Interviewer: Which surface of the target does this antibody cover?

Designer: A mostly helical face of a four helix bundle protein from Flammeovirga, with acidic, aromatic and lysine side chains. All structures and outcomes here are computed predictions, not measurements.

Interviewer: The target sequence is: MEEVVETFWKNELKKDFPEHEKTLNHLFETLDHILDLARDYYLCKHQIRILERREKEELCNQYQETLDELHNELSYFIKKYSNQINYKSK

The starting Fv, numbered sequentially along each chain, is: VH: EVKLVESGGGLVQPGGSLRLSCATSGFTFEDNSMAWVRQPPGKALEWLAFIGSKNLLFTTDYSASVKGRFTISRDNSQSILYLQMNTLRAEDSATYYCARVVLYSYNLDYWGQGTLVTVSA VL: QVLMTQTPLSLPVSLGDQASISCRSSQSLVNALGINFLEWYLQKPGQSPKLLIYKASNRESGVPDRFSGSGSGTDFTLKISRVEAEDLGVYYCFQGHYLEGTFGGGTKLEIK

Structure prediction before any mutation:
């Protein structure tokens, strides 16, 4: 089911952003785009592991650049909305 | 060839308003974040404002020095970046640059030639 | 706001000298992947700034290999192994790790 796959992507993303789980949970509920980024991030990591095993270094490096961008985009949303959550709690 | 051309600078009185434009070509505009940076004569560069790419949902961020007075915006159909400057002060006098933010990171890899804004009574 | 402190403010050199410029940030610029969001720009007299180094140590296309960037976290260095006349100008470090970007105060590389 799609919801099971989506839960998997969310959980895998939280492993790479362990100090931001609360913010990510909020973002997954409020911004559909974050789920799209989580999917793309996971798929990119998965592809990198395949290419490393197959010694496709040039293509692996290209996917690593994409992963760095996806990580940066996720980090941007986390940073932008972390203060919003903390502000509301105070 | 990536090109950024600022326009709209000039002489303006304190309290006035001015809108700067940055015409872009040679790249897919909406796939890139954009920034404004200024430099008062003889002084250091100052980052002012950021507007995200489509992947960042065109979100905006501002330096504390201009937040609430300046508005960054983009017209993706015309490939033009804007900076609306309100409540101008003498300390806003500077050369204003637009810059492209690299799609995969926040590097300012291409800059326009700059447009001069002078705020004087 | 992240403070970016450059030293020295002025760096007089003779052509052919090695030059070293320091940039220190008030907060760490490294992300969880080990990427340092620290950049170096050169502004030659009468010109717009030009990107030299991104991610602390990566040269932008067309930048000569006599330029090298190093450092991690809060302390960064730009080195020019052999200064040429076209290297003269003002060097700026920049952090893009936080929502509000910040430039350093600049270092003027000039002839003795």

What does VH L103F do?

Designer: Predicted affinity decreases sharply. L103, in CDR-H3, only grazes target E69, yet with phenylalanine the model finds no reliable binding arrangement. The ring may be too bulky.

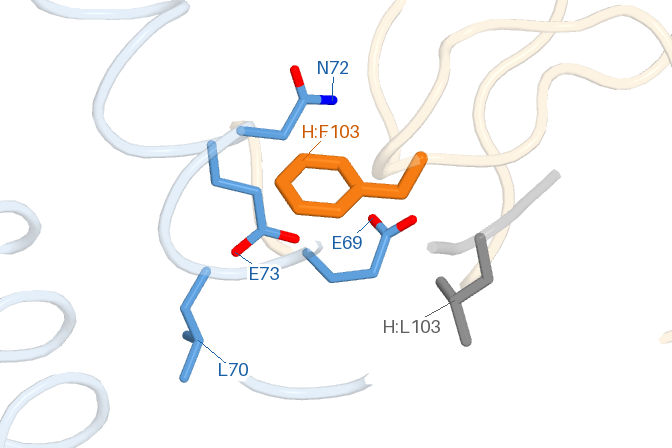
VH L103F overlaid on the earlier pose near target E69, L70, N72 and E73, with the old side chain gray, the new orange and target residues blue. The close-ups each come from a single predicted structure, whose polar contacts are dashed; the description keeps to bonds found in a majority of the models.

Interviewer: And VH L57G?

Designer: The design is far less likely to bind, by the model. L57, in CDR-H2, rests against target L31, H33 and F77. Glycine leaves no convincing complex, probably because that hydrophobic packing disappears.

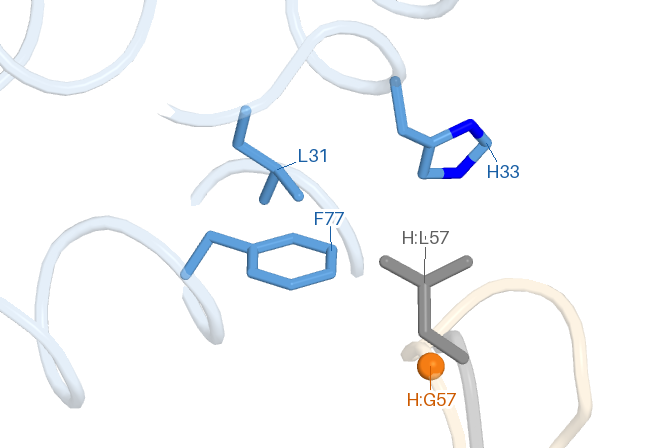
VH L57G with target L31, H33 and F77.

Interviewer: What about VL I35N?

Designer: Predicted affinity increases, making this the current lead. In CDR-L1, isoleucine lies against target D68, whereas asparagine only brushes it. A polar group plausibly suits that acidic neighbor better, although VL H97 loses one hydrogen bond to target K79.

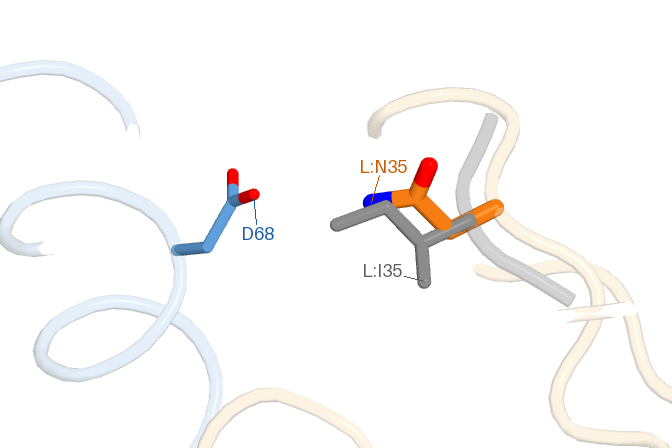
VL I35N beside target D68.

Interviewer: How do VH F50W, VH N55R and VL H97F fare together?

Designer: Predicted affinity is about the same, so none is kept. R55 adds salt bridges to target D40 and E73, W50 loses the packing against target Y76, and F97 retains the backbone hydrogen bond to target K79. Gains and losses may cancel.

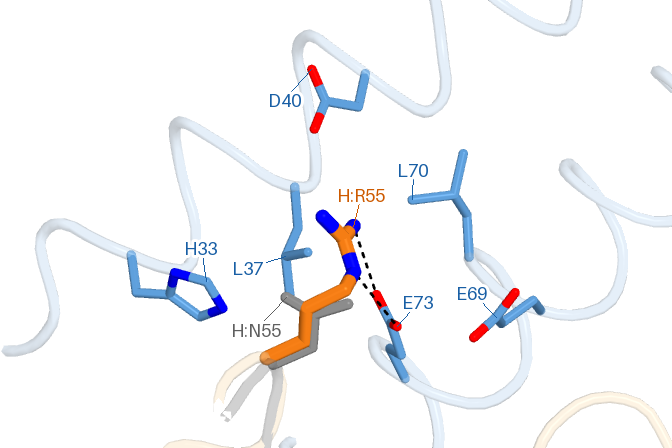
VH N55R with target H33, D40 and E73.

Interviewer: What happens with VH Y106D?

Designer: It is predicted to be very harmful. This CDR-H3 tyrosine lies against target N72 and hydrogen-bonds to its backbone; with aspartate, the antibody cannot be placed confidently. Losing the ring and adding negative charge near an acidic surface could both matter.

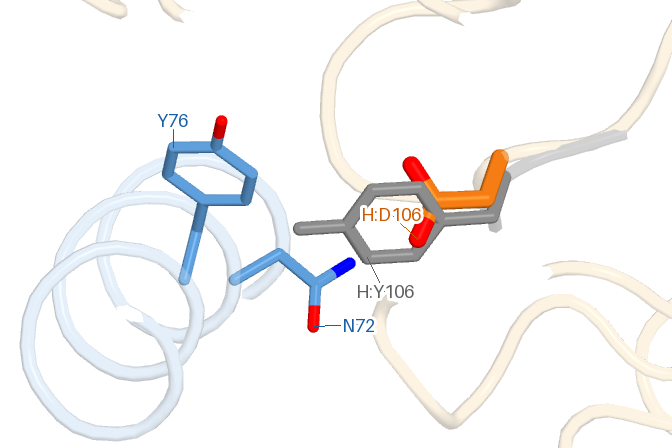
VH Y106D overlaid on the earlier pose, with target N72 and Y76.

Interviewer: And VH T59I, VH S105E and VL N35D combined?

Designer: Predicted affinity is much lower, with no dependable complex. In the current lead, T59 hydrogen-bonds to target Y76, while S105 and N35 skim target N72 and D68, respectively. The missing hydroxyl or repulsion from the new acids could be responsible; their effects cannot be separated.

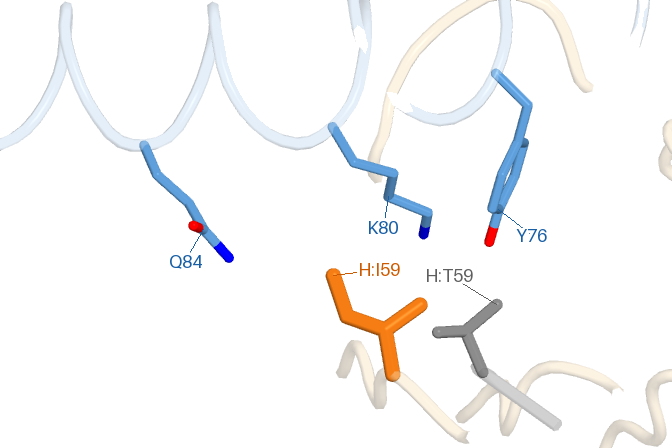
VH T59I with target Y76, K80 and Q84.

Interviewer: What does VH Y104S do?

Designer: Predicted affinity is higher, and this becomes the current lead. Serine preserves tyrosine's contacts with target D68, E69 and N72 and adds a hydrogen bond to target E65. Its small polar side chain seems to fit this acidic patch. VH Y106 also gains a hydrogen bond to target N72.

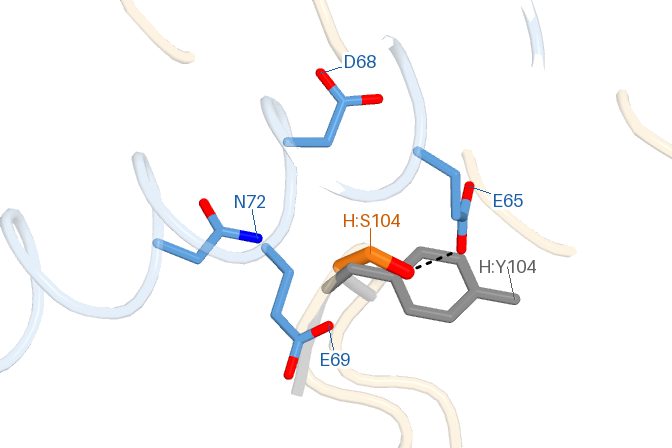
VH Y104S with target E65, D68, E69 and N72.

Interviewer: How about VL F37L?

Designer: It is predicted to be harmless but is not kept. Either residue barely reaches target N72. Among the shifts nearby, VL N31 gains a hydrogen bond to that asparagine while VH Y106 loses one.

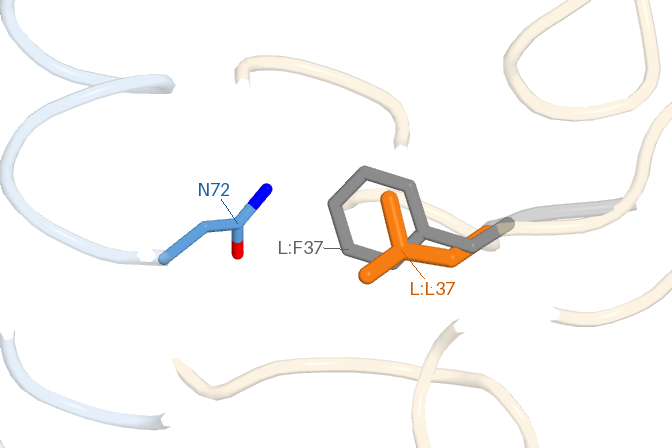
VL F37L beside target N72.

Interviewer: And VL H97Y?

Designer: Predicted affinity hardly changes, so the current lead stays. This CDR-L3 position keeps its backbone hydrogen bond to target K79, and tyrosine adds packing there without evident benefit.

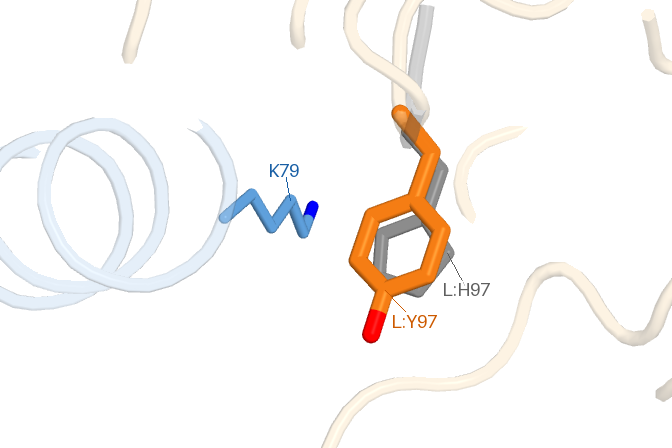
VL H97Y beside target K79.

Interviewer: What of VH N55S, VH L103I and VL F37L together?

Designer: The design is about as likely to bind, by the model, and is not adopted. S55 preserves the hydrogen bonds to target H33 and E73. I103 keeps its backbone bond to target N72 but shifts its packing from target N72 and E73 to E69, while L37 remains peripheral.

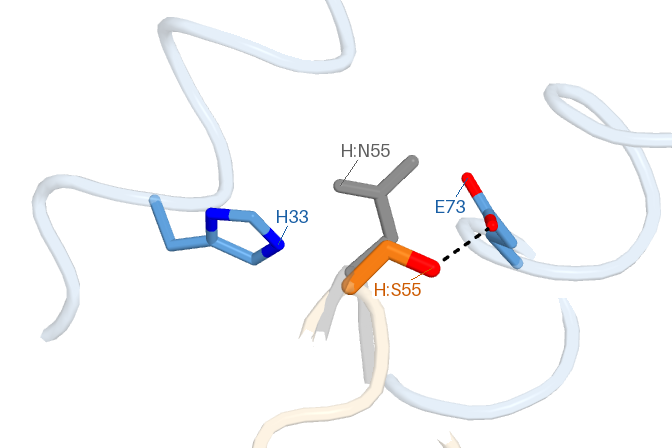
VH N55S with target H33 and E73.

Interviewer: And F37S, H97D and L99D, all in VL?

Designer: Predicted affinity decreases. D97 gains a salt bridge to target K79, but D99 gives up leucine's packing against target Y76, K79 and K80, and S37 makes no lasting contact. Charge pairing may not repay the lost nonpolar contact, though no single substitution can be blamed.

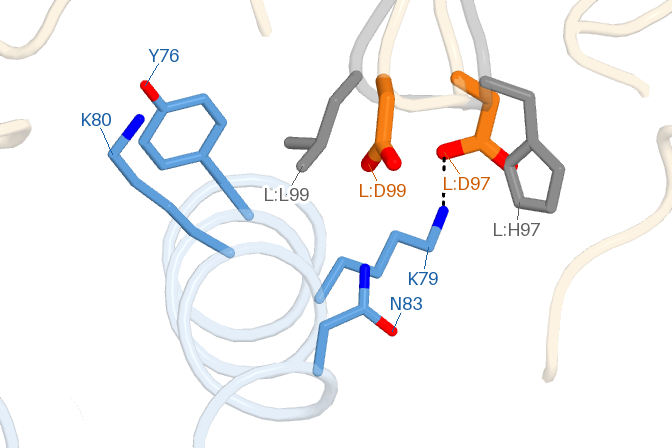
VL L99D and H97D with target Y76, K79, K80 and N83.

Interviewer: What happens with VH L56T?

Designer: Predicted affinity is lower. Threonine still meets target E73, Y76 and F77, so those contacts alone do not explain it. It may offer the rings too little hydrophobic surface, and VH L103 also loses its packing against target N72.

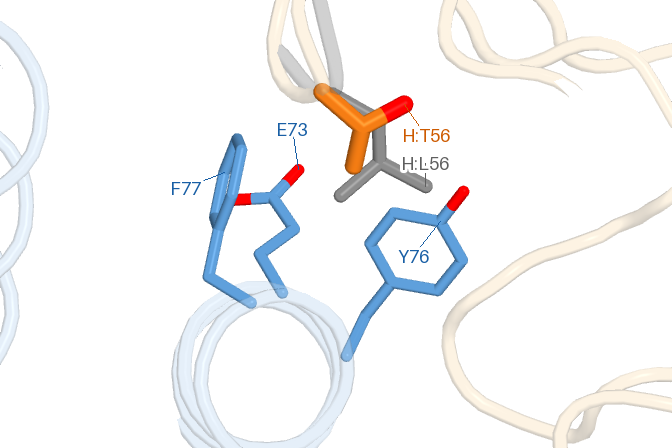
VH L56T with target E73, Y76 and F77.

Interviewer: How about VH S104W?

Designer: This is predicted to be harmful. Tryptophan keeps contact with target E69 and N72 but loses serine's hydrogen bond to target E65 and its packing against E65 and D68. As with tyrosine, a large ring seems less suited here.

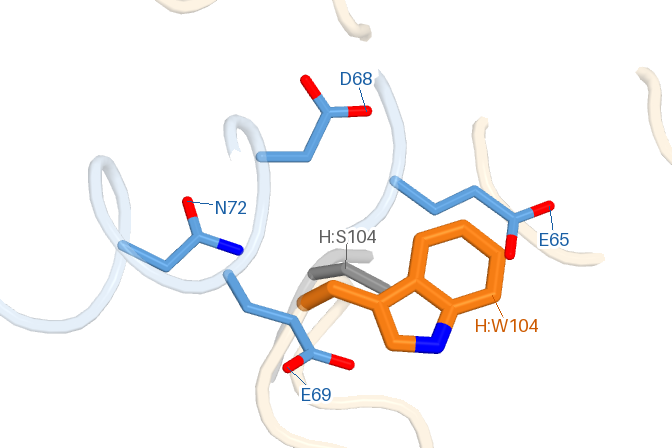
VH S104W with target E65, D68, E69 and N72.

Interviewer: And VH F50Q?

Designer: Predicted affinity stays roughly level, and the current lead stands. Glutamine drops phenylalanine's contact with target Y76, suggesting that this particular contact is dispensable.

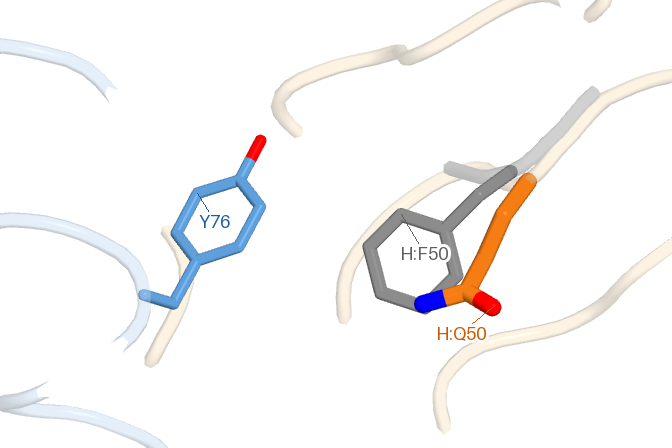
VH F50Q beside target Y76.

Interviewer: What does VH N55Y do?

Designer: The model makes binding less likely. The backbone bond to target H33 survives, but the hydrogen bond and packing with target E73 vanish. Asparagine, serine and arginine all give that acid a polar partner, which may be what matters.

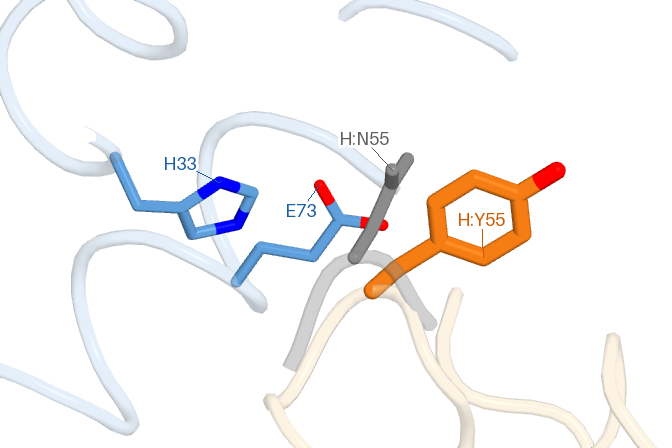
VH N55Y with target H33 and E73.

Interviewer: What about A32G, F37L and H97F, all in VL?

Designer: Predicted affinity increases, and all three enter the current lead. F97 adds packing against target K79, G32 sheds a faint contact with target D16, and L37 still grazes target N72. VL N31 gains a hydrogen bond to that asparagine as VH Y106 loses one. That exchange also occurs with F37L alone, and similar packing with H97Y, both neutral, so the source of the gain is unclear.

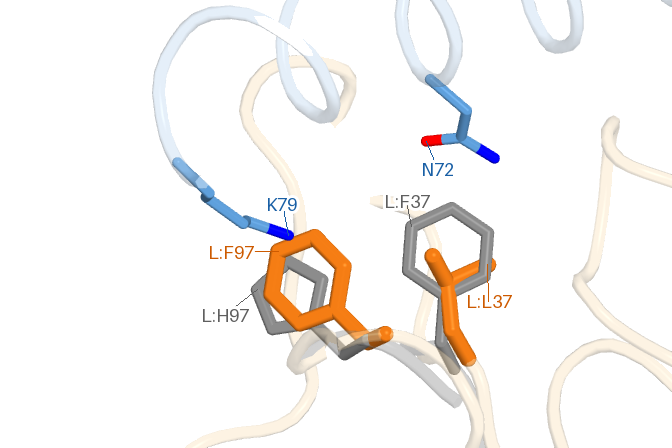
VL H97F and F37L with target N72 and K79.

Interviewer: And VH L56Q?

Designer: Lower predicted affinity follows. Glutamine only skims target E73, Y76 and F77, where leucine sits snugly, and neighboring VH N55 loses its hold on E73. Like threonine, it is probably too polar here.

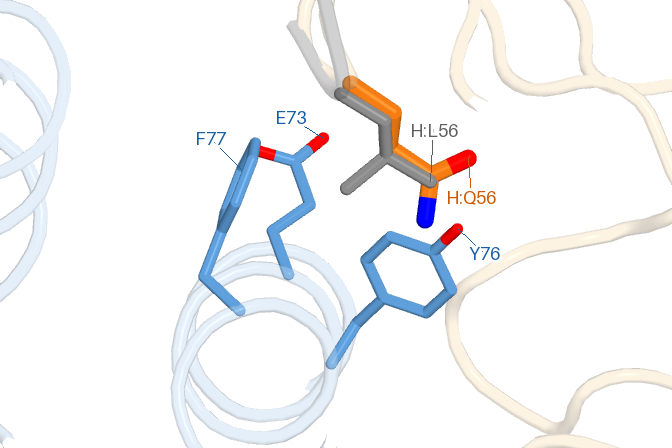
VH L56Q with target E73, Y76 and F77.

Interviewer: Which design is best overall?

Designer: The one carrying VH Y104S with VL A32G, I35N, F37L and H97F. Its predicted affinity is far higher than the starting design's, and its interface is modelled confidently. Its sequence is: VH: EVKLVESGGGLVQPGGSLRLSCATSGFTFEDNSMAWVRQPPGKALEWLAFIGSKNLLFTTDYSASVKGRFTISRDNSQSILYLQMNTLRAEDSATYYCARVVLSSYNLDYWGQGTLVTVSA VL: QVLMTQTPLSLPVSLGDQASISCRSSQSLVNGLGNNLLEWYLQKPGQSPKLLIYKASNRESGVPDRFSGSGSGTDFTLKISRVEAEDLGVYYCFQGFYLEGTFGGGTKLEIK

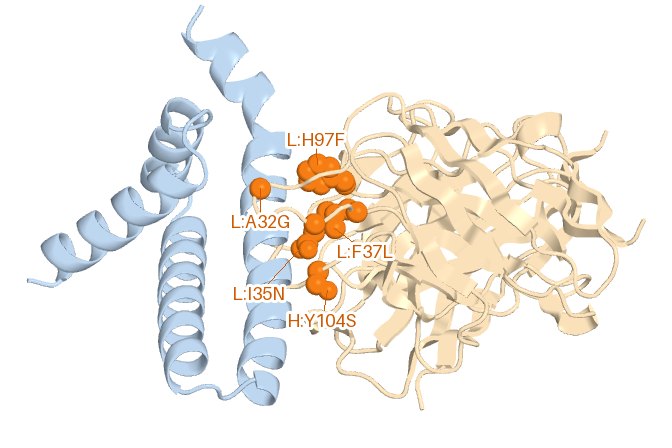
The whole final complex, with the target pale blue, the binder pale orange and side chains that differ from the start as orange spheres.

Interviewer: So what does this target want from a binder?

Designer: The predictions favor leucines at VH 56 and 57 against the patch around target F77, and probably at VL 99 against target Y76, K79 and K80. They favor polar partners for the target's acids: VH S104 for E65, VL N35 for D68, and a hydrogen-bond donor at VH 55 for E73. VH L103 and Y106 pack around target N72, while VH T59 and D61 hydrogen-bond to target Y76. VH 50 and VL 97 appear more tolerant.

They disfavor aromatic rings at VH 55, 103 and 104, polar replacements at VH 56, glycine at VH 57 and aspartate at VH 106. Every design that adds acidic residues has lower predicted affinity, though most also carry other substitutions.